An arginine on one of the target's strands sits at the border of a site where a sheet edge runs alongside a helical surface. The target is a histidine kinase-like protein from Streptomyces, possibly a single domain of it, and the binder is an 89-residue minibinder.

Target sequence: MYTTQVQSGRADGAMAPEPLIQALGAPRFRYEMTFRTDAYSVPATRRAAKAILVGGTPDMEDDCLDRALLIITELVANTVKHAARRSPRAELTLVTDDRSLTIAVHDTDPGLPRVLPPSHPDDTGGRGLRLVHDLASEVDGTLEVRSDPDRRGKAVRVSLPL

Starting binder: MKLKSYYARLFDEPKILEFEFKLTDDNNELIIRIYIDLSGATKEQKIKAFKIAKKSFKLLLEDFEIDMEDEEFEEFFEELFEEFFELFL

Modelled complex:
């Protein structure tokens, strides 16, 4: 479940199909952050993500950077709040190329979050993901939640066009 | 947080540049890894990616207030670039 590619021959590290596409293949960057699921990790991962995105995507507009950092903050906070007991550590992944940014948080808590309607009186796990969904949708991005193949964990993944 | 360890590795097949940073603070830890897939990249794109990685490293040090001497930073990246040149360029 990673960024959907593109055309012919660019699905993974195999960027060797046709010579005509070679110049389009900007290097693909993947950043992983393994963090403990406690409250301290929310500002720490945001700080690291900002440094990485500023350094790695210098042409990113401020609005796009702010949106990404809000999404990262909400995803990490949601994991810390809801997955800490079963997932003492979690992983934030950022994948960038010239056309998109993918943001994902993986944990080892199999419980799937819900996106609750706005009128729900209490949203213990879905309200943060509703904000994330709305932030992504504003720019035609996507939000996906998937269980691991072994069903012992899950990933929440957002894709944003750049 | 303090920088506990860091390294870089180069892989030839597929062509990947990897960094790892381990930051610690009493009972807290953050492990940051950067992977750059250079398979199919041109020589110019590979050099640009190396510069991006060096800048990201420096910004991480600054944002976490890691006090690394400029000489240590430059020597690490000079040695890394020599290996990068041999294997990828």
């Amino acid at each position: 479940m990673y960024t959907t590619q593109v055309q012919s021959g660019r699905a993974d590290g195999a960027m060797a199909p046709e010579p005509l596409i070679q110049a389009l293949g900007a290097p693909r960057f993947r950043y992983e952050m393994t963090f403990r699921t406690d409250a301290y990790s929310v500002p720490a991962t945001r700080r690291a993500a900002k440094a990485i995105l500023v350094g790695g995507t210098p042409d990113m507009e401020d609005d796009c950077l702010d949106r990404a950092l809000l999404i990262i903050t909400e995803l990490v906070a949601n994991t810390v709040k809801h997955a800490a007991r079963r997932s003492p550590r979690a992983e934030l992944t950022l994948v960038t190329d010239d056309r998109s940014l993918t943001i994902a948080v993986h944990d080892t808590d199999p419980g799937l979050p819900r996106v609750l309607p706005p009128s729900h009186p209490d949203d213990t796990g879905g309200r943060g993901l509703r904000l994330v969904h709305d932030l992504a949708s504003e720019v035609d991005g996507t939000l996906e939640v998937r269980s691991d193949p072994d069903r012992r964990g899950k990933a929440v993944r957002v894709s944003l066009p750049l | 947080m303090k920088l506990k360890s860091y390294y870089a590795r180069l892989f030839d097949e597929p062509k990947i540049l990897e960094f790892e940073f381990k930051l610690t603070d009493d009972n807290n830890e953050l492990i940051i890894r950067i992977y750059i897939d250079l398979s199919g990249a041109t020589k110019e794109q590979k050099i640009k990616a190396f510069k991006i990685a060096k800048k990201s490293f420096k910004l991480l040090l600054e944002d976490f207030e890691i006090d690394m001497e400029d000489e240590e930073f430059e020597e690490f990246f000079e040695e890394l670039f020599e290996e990068f040149f041999e294997l990828f360029l």

All structures and binding changes here come from computation, not from experiment.

At the start, the binder's third strand pairs with the target's strand from Arg28 to Thr34, while its first helix lies against the target's Ala44 to Gly56. Each trial makes one or more swaps in the baseline, the best binder so far.

Trial 1. The binder's Glu29, on the third strand, forms a salt bridge with the target's Arg89. Is E29H a predicted gain, a loss or neutral for binding?

Result: A large loss. Histidine only grazes the target's Thr34, Phe35, Arg36 and Arg89, and the binder's Asp63 leaves the target's Arg47. The likely trouble is that the short, rigid side chain gives up the bridge without supplying packing in its place.

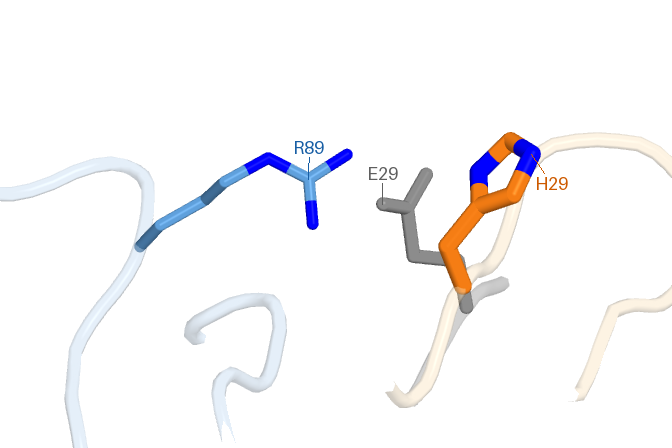
E29H near the target's Arg89, with the old binder overlaid on the new pose; close-ups show the old side chain gray, the new one orange and target residues blue. These views use one predicted model apiece and draw its polar contacts as dashes; a bond that most other predictions lack is treated as absent in the text.

Trial 2. Next along the strand, Leu30 packs against the target's Phe35 and Ala44. Does L30Q rate as positive, negative or null for predicted affinity?

Result: Strongly negative, most likely. Glutamine merely brushes the target's Thr34. New hydrogen bonds form elsewhere, but the salt bridge to the target's Arg89 and packing on its Tyr40 disappear. A polar amide probably suits this hydrophobic spot poorly, unsettling its neighbours too.

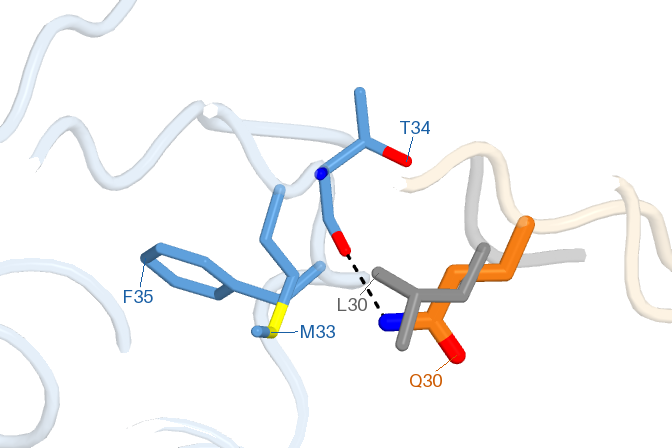
L30Q, overlaid, with the target's Met33, Thr34 and Phe35.

Trial 3. The binder's loop residue Asn27 has a backbone hydrogen bond with the target's Arg36. Does N27T improve predicted binding?

Result: No, it's roughly neutral. Threonine loses the bond and hardly meets Arg36, which suggests this link contributes little.

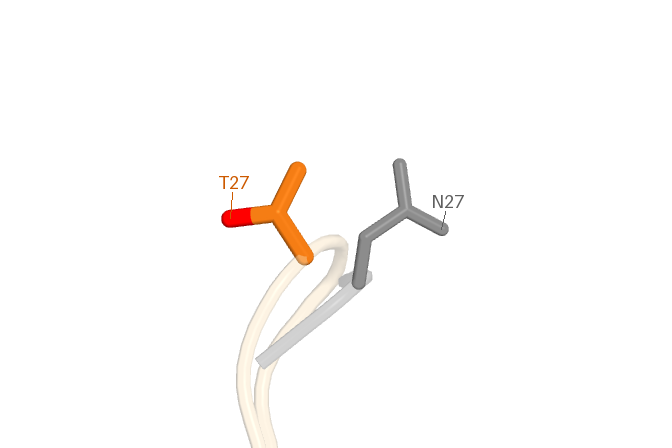
N27T, overlaid, with no target residue near enough to draw.

Trial 4. The binder's Ile31 pairs backbone to backbone with the target's Thr34. After I31Q, how well is the binder expected to bind?

Result: Probably about as well as before. Glutamine keeps the pairing, and a few contacts appear elsewhere without evident benefit. Because the main chain makes this bond, the side chain seems to have some freedom.

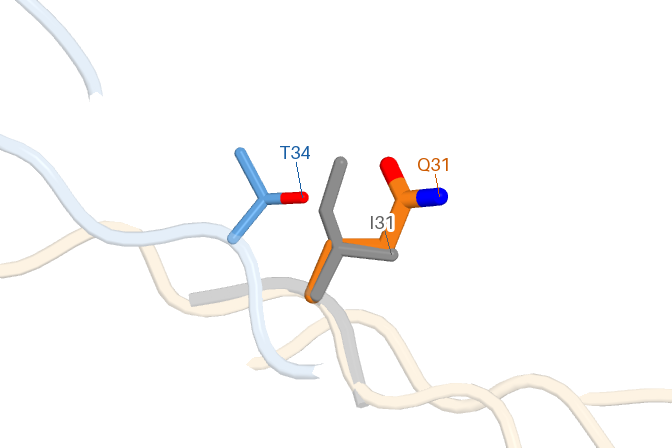
I31Q, overlaid, beside the target's Thr34.

Trial 5. Asp63, on the binder's first helix, rests against the target's Arg47. Compared with the baseline, does D63Y have improved predicted binding?

Result: Yes, it improves. Tyrosine keeps the contact with the target's Arg47 and extends to Lys50 and Ala51. Its ring can cover alanine and the hydrocarbon stems of the basic residues, which plausibly outweighs losing a negative charge beside them. D63Y joins the baseline.

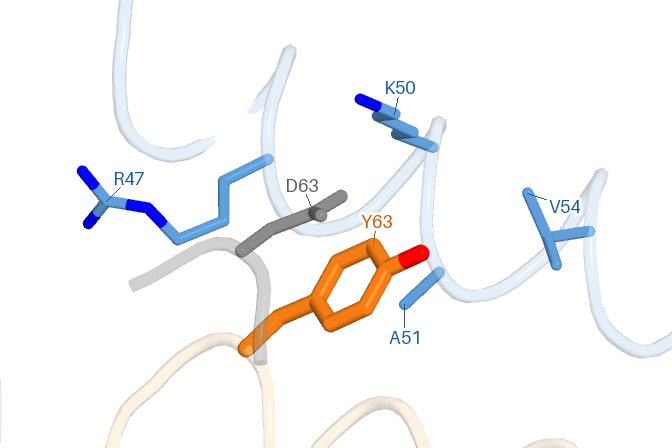
D63Y with the target's Arg47, Lys50, Ala51 and Val54.

Trial 6. In the baseline, the binder's loop residue Pro14 touches the target's Pro19, and Ala49 on the first helix touches the target's Phe29. Would you label P14E+A49M a predicted gain, a loss or neutral?

Result: Neutral. Glu14 meets the target's Ala16 instead, and Met49 spreads over its Pro27, Arg28 and Phe29, while the binder's Leu38 loses Pro27. Contacts may simply be traded, though the two swaps cannot be judged separately.

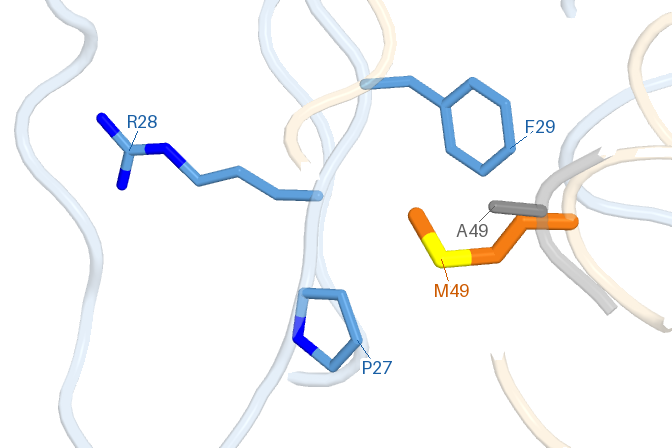
A49M with the target's Pro27, Arg28 and Phe29.

Trial 7. Glu44, on the binder's first helix, has no lasting contact with the target. Is E44K positive, negative or null for computed affinity?

Result: Null, most likely. Lysine finds no steady partner either, so the reversed charge presumably goes unfelt at the interface.

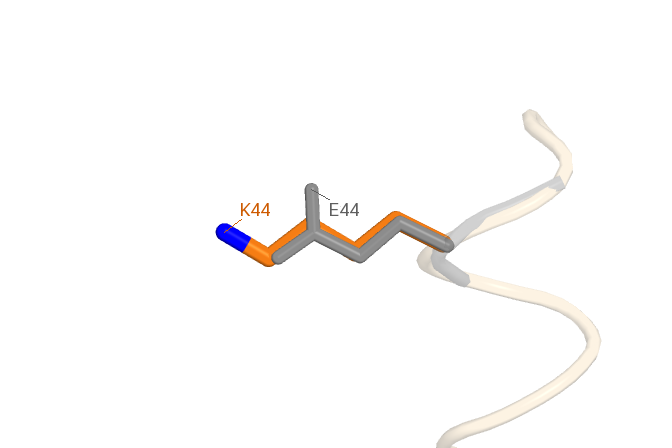
E44K, with no target residue close enough to show.

Trial 8. The binder's Glu29 still forms its salt bridge with the target's Arg89. Is E29M predicted to improve binding?

Result: No, it's roughly neutral. Methionine lies against the target's Thr34, Arg36 and Arg89. The salt bridge therefore looks replaceable: a long, flexible side chain can apparently compensate through packing, which histidine does not achieve.

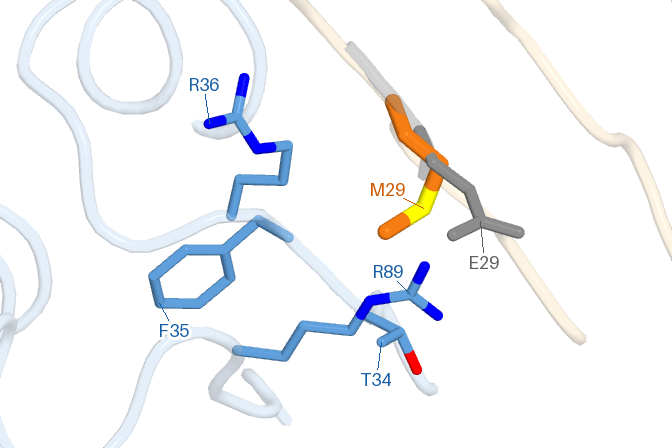
E29M among the target's Thr34, Phe35, Arg36 and Arg89.

Trial 9. Tyr6, on the binder's first strand, leans on the target's Thr4, while Leu87, on its second helix, has no steady partner. How well does the binder bind in the model after Y6F+L87V?

Result: Probably about as well as before. Phe6 keeps that contact and pairs its backbone with the target's Thr3 and Gln5, while Val87 stays clear. The binder's Ser39 loses a backbone hydrogen bond with the target's Gln22. Retaining the aromatic ring may explain the lack of change.

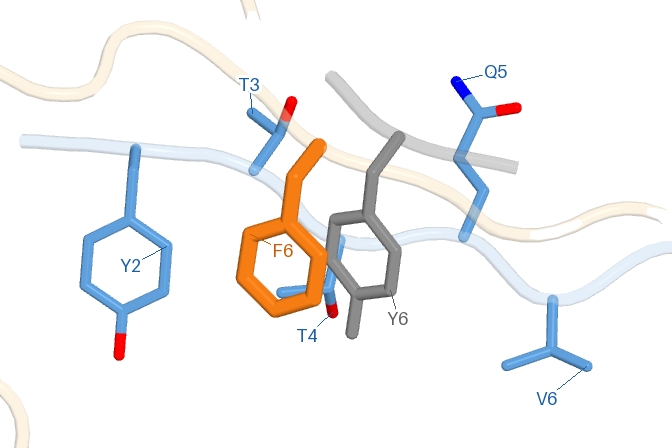
Y6F alongside the target's Tyr2 to Val6.

Trial 10. Arg33, on the binder's third strand, pairs its backbone with the target's Glu32. Against the baseline, is predicted binding improved in the R33K version?

Result: No, it is on a par. Lysine preserves both the pairing and the positive charge, probably enough here, although the binder's Ser39 again loses its bond with the target's Gln22.

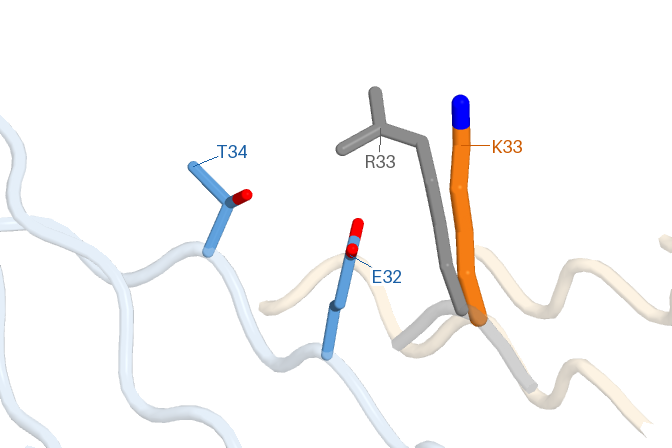
R33K with the target's Glu32 and Thr34.

Trial 11. The binder's Leu30 packs against the target's Phe35 and Ala44, and Phe64, on its first helix, against the target's Arg47 and Ala48. Does L30M+F64W count as a predicted gain, a loss or neutral?

Result: A loss. Met30 touches the target's Ala44 and Thr45 but gives up Phe35, and Trp64 adds Ala44 to the old contacts. The binder's Ile32 comes away from the target's Ala48. The new side chains may crowd this region, but neither can be blamed alone.

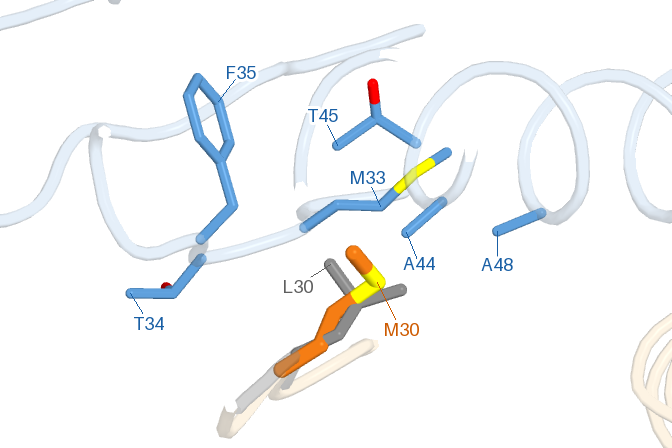
L30M with the target's Met33 to Phe35, Ala44, Thr45 and Ala48.

Trial 12. Glu83, on the binder's second helix, just skims the target's Ser8. Would you rate E83P positive, negative or null for predicted affinity?

Result: Negative, most likely. Proline packs on the target's Val6, and the binder's Arg33 gains polar contacts. However, the binder's Ile32 loses the target's Ala48, and its Leu38 and Gln45 lose the target's Pro27. Proline lacks a backbone hydrogen to donate, so it may distort the helix and shift distant packing.

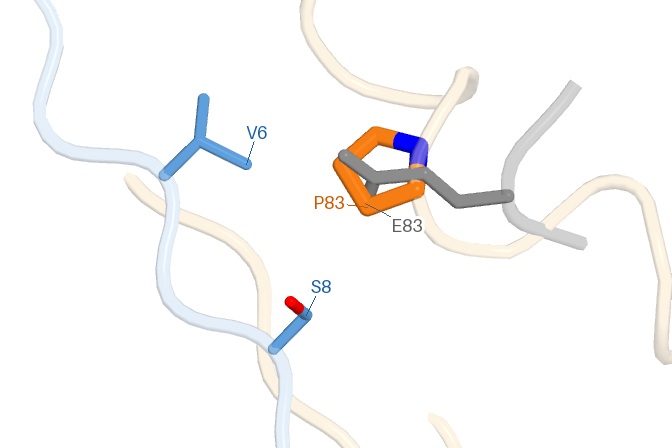
E83P, overlaid, near the target's Val6 and Ser8.

Trial 13. The baseline's Arg33 pairs with the target's Glu32, and its Glu83 grazes the target's Ser8. Does R33K+E83K improve modelled binding?

Result: No, it's roughly neutral. Lys33 keeps the pairing, and Lys83 packs on the target's Val6. With R33K already neutral alone, lysine seems acceptable at position 83, pointing to proline's backbone as the earlier problem.

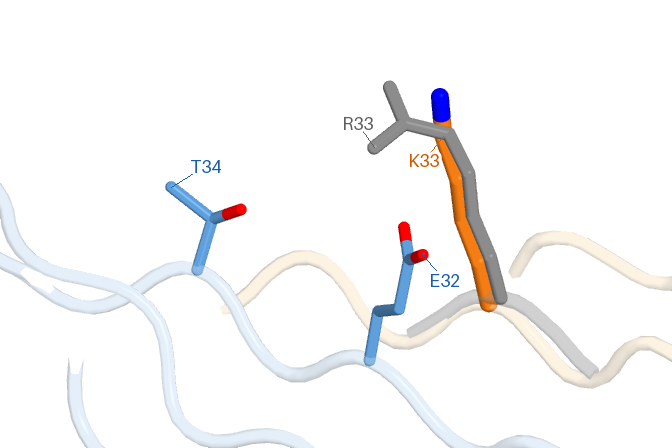
R33K beside the target's Glu32 and Thr34.

Trial 14. The binder's Leu30 sits against the target's Phe35 and Ala44. On the same strand, Tyr35 touches the target's Pro17, Arg30 and Glu32 and pairs with Arg30's backbone. After L30S+Y35V, how well is the binder predicted to bind?

Result: Probably far less well than before. Ser30 scarcely reaches the target's Thr34, and Val35 loses Glu32 but keeps its other contacts. Links to the target's Arg36, Tyr40 and Arg89 also go. The resemblance to L30Q makes the polar residue at position 30 a suspect, though Y35V may contribute.

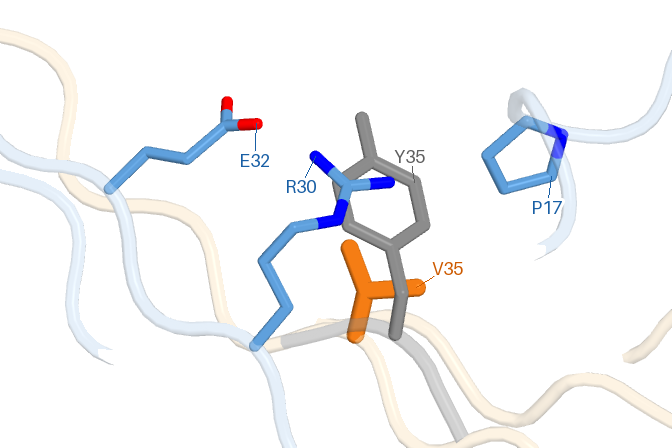
Y35V with the target's Pro17, Arg30 and Glu32.

Trial 15. Asn28, on the binder's third strand, rests on the target's Tyr40, while Ser56, on its first helix, only brushes the target's Ile52, Gly55 and Gly56. Compared with the baseline, does N28T+S56I show improved predicted binding?

Result: Yes, it improves. Thr28 stays on the target's Tyr40 and hydrogen-bonds to Asp38 and Ser41. Ile56 packs against the target's Tyr31, Ile52, Gly55 and Gly56, plausibly filling space that serine leaves open. The binder's Leu30 also gains the target's Met33, while its Asn27 loses the bond with the target's Arg36. Either swap or both could account for the gain, and both join the baseline.

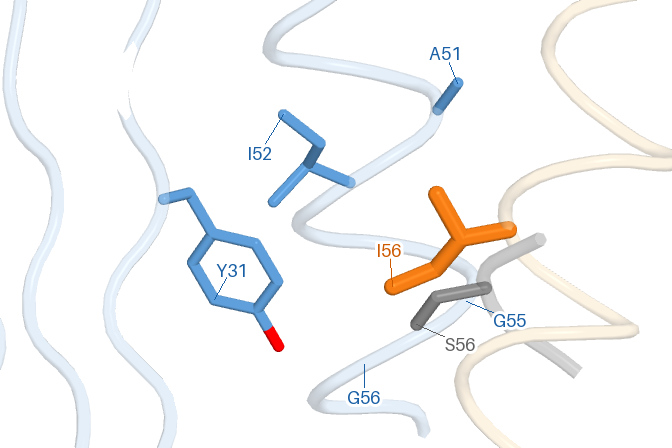
S56I with the target's Tyr31, Ala51, Ile52, Gly55 and Gly56.

The best design overall carries N28T+S56I+D63Y. It is predicted to bind better than the start, with a confidently modelled interface.

Final binder: MKLKSYYARLFDEPKILEFEFKLTDDNTELIIRIYIDLSGATKEQKIKAFKIAKKIFKLLLEYFEIDMEDEEFEEFFEELFEEFFELFL

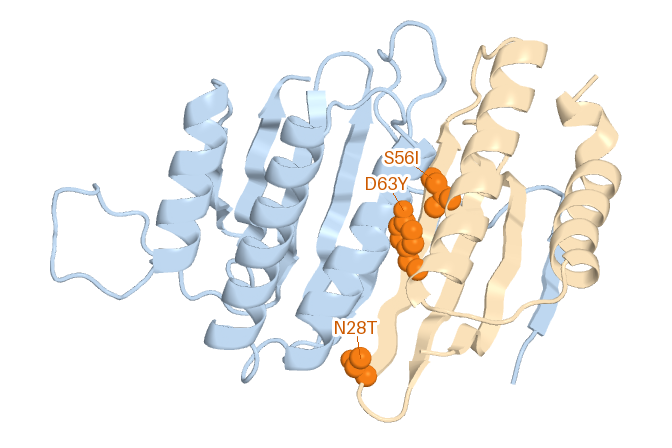
The final complex, with the target pale blue, the binder pale orange and the side chains changed from the start as orange spheres.

What does this target want from a binder? The predictions favor a strand that pairs with the target's edge through binder positions 31, 33, 35 and 37, with some side-chain freedom at 31 and 33. Between these, hydrophobic residues at 30, 32, 34 and 36 cover the target's Phe29, Tyr31, Met33 and Phe35. Leucine is the preferred residue at 30, since every variant replacing it fares worse. Position 29 takes glutamate or methionine, both able to engage the target's Arg89.

On the binder's first helix, the predictions favor tyrosine at 63, across the target's Arg47, Lys50 and Ala51, with Leu59, Leu60 and Phe64 retained around it. They also favor, as a pair, isoleucine at 56 against the target's glycines and threonine at 28 beside its Asp38 and Ser41. They argue against polar residues at 30, histidine at 29, proline in the helix at 83, and methionine at 30 combined with tryptophan at 64.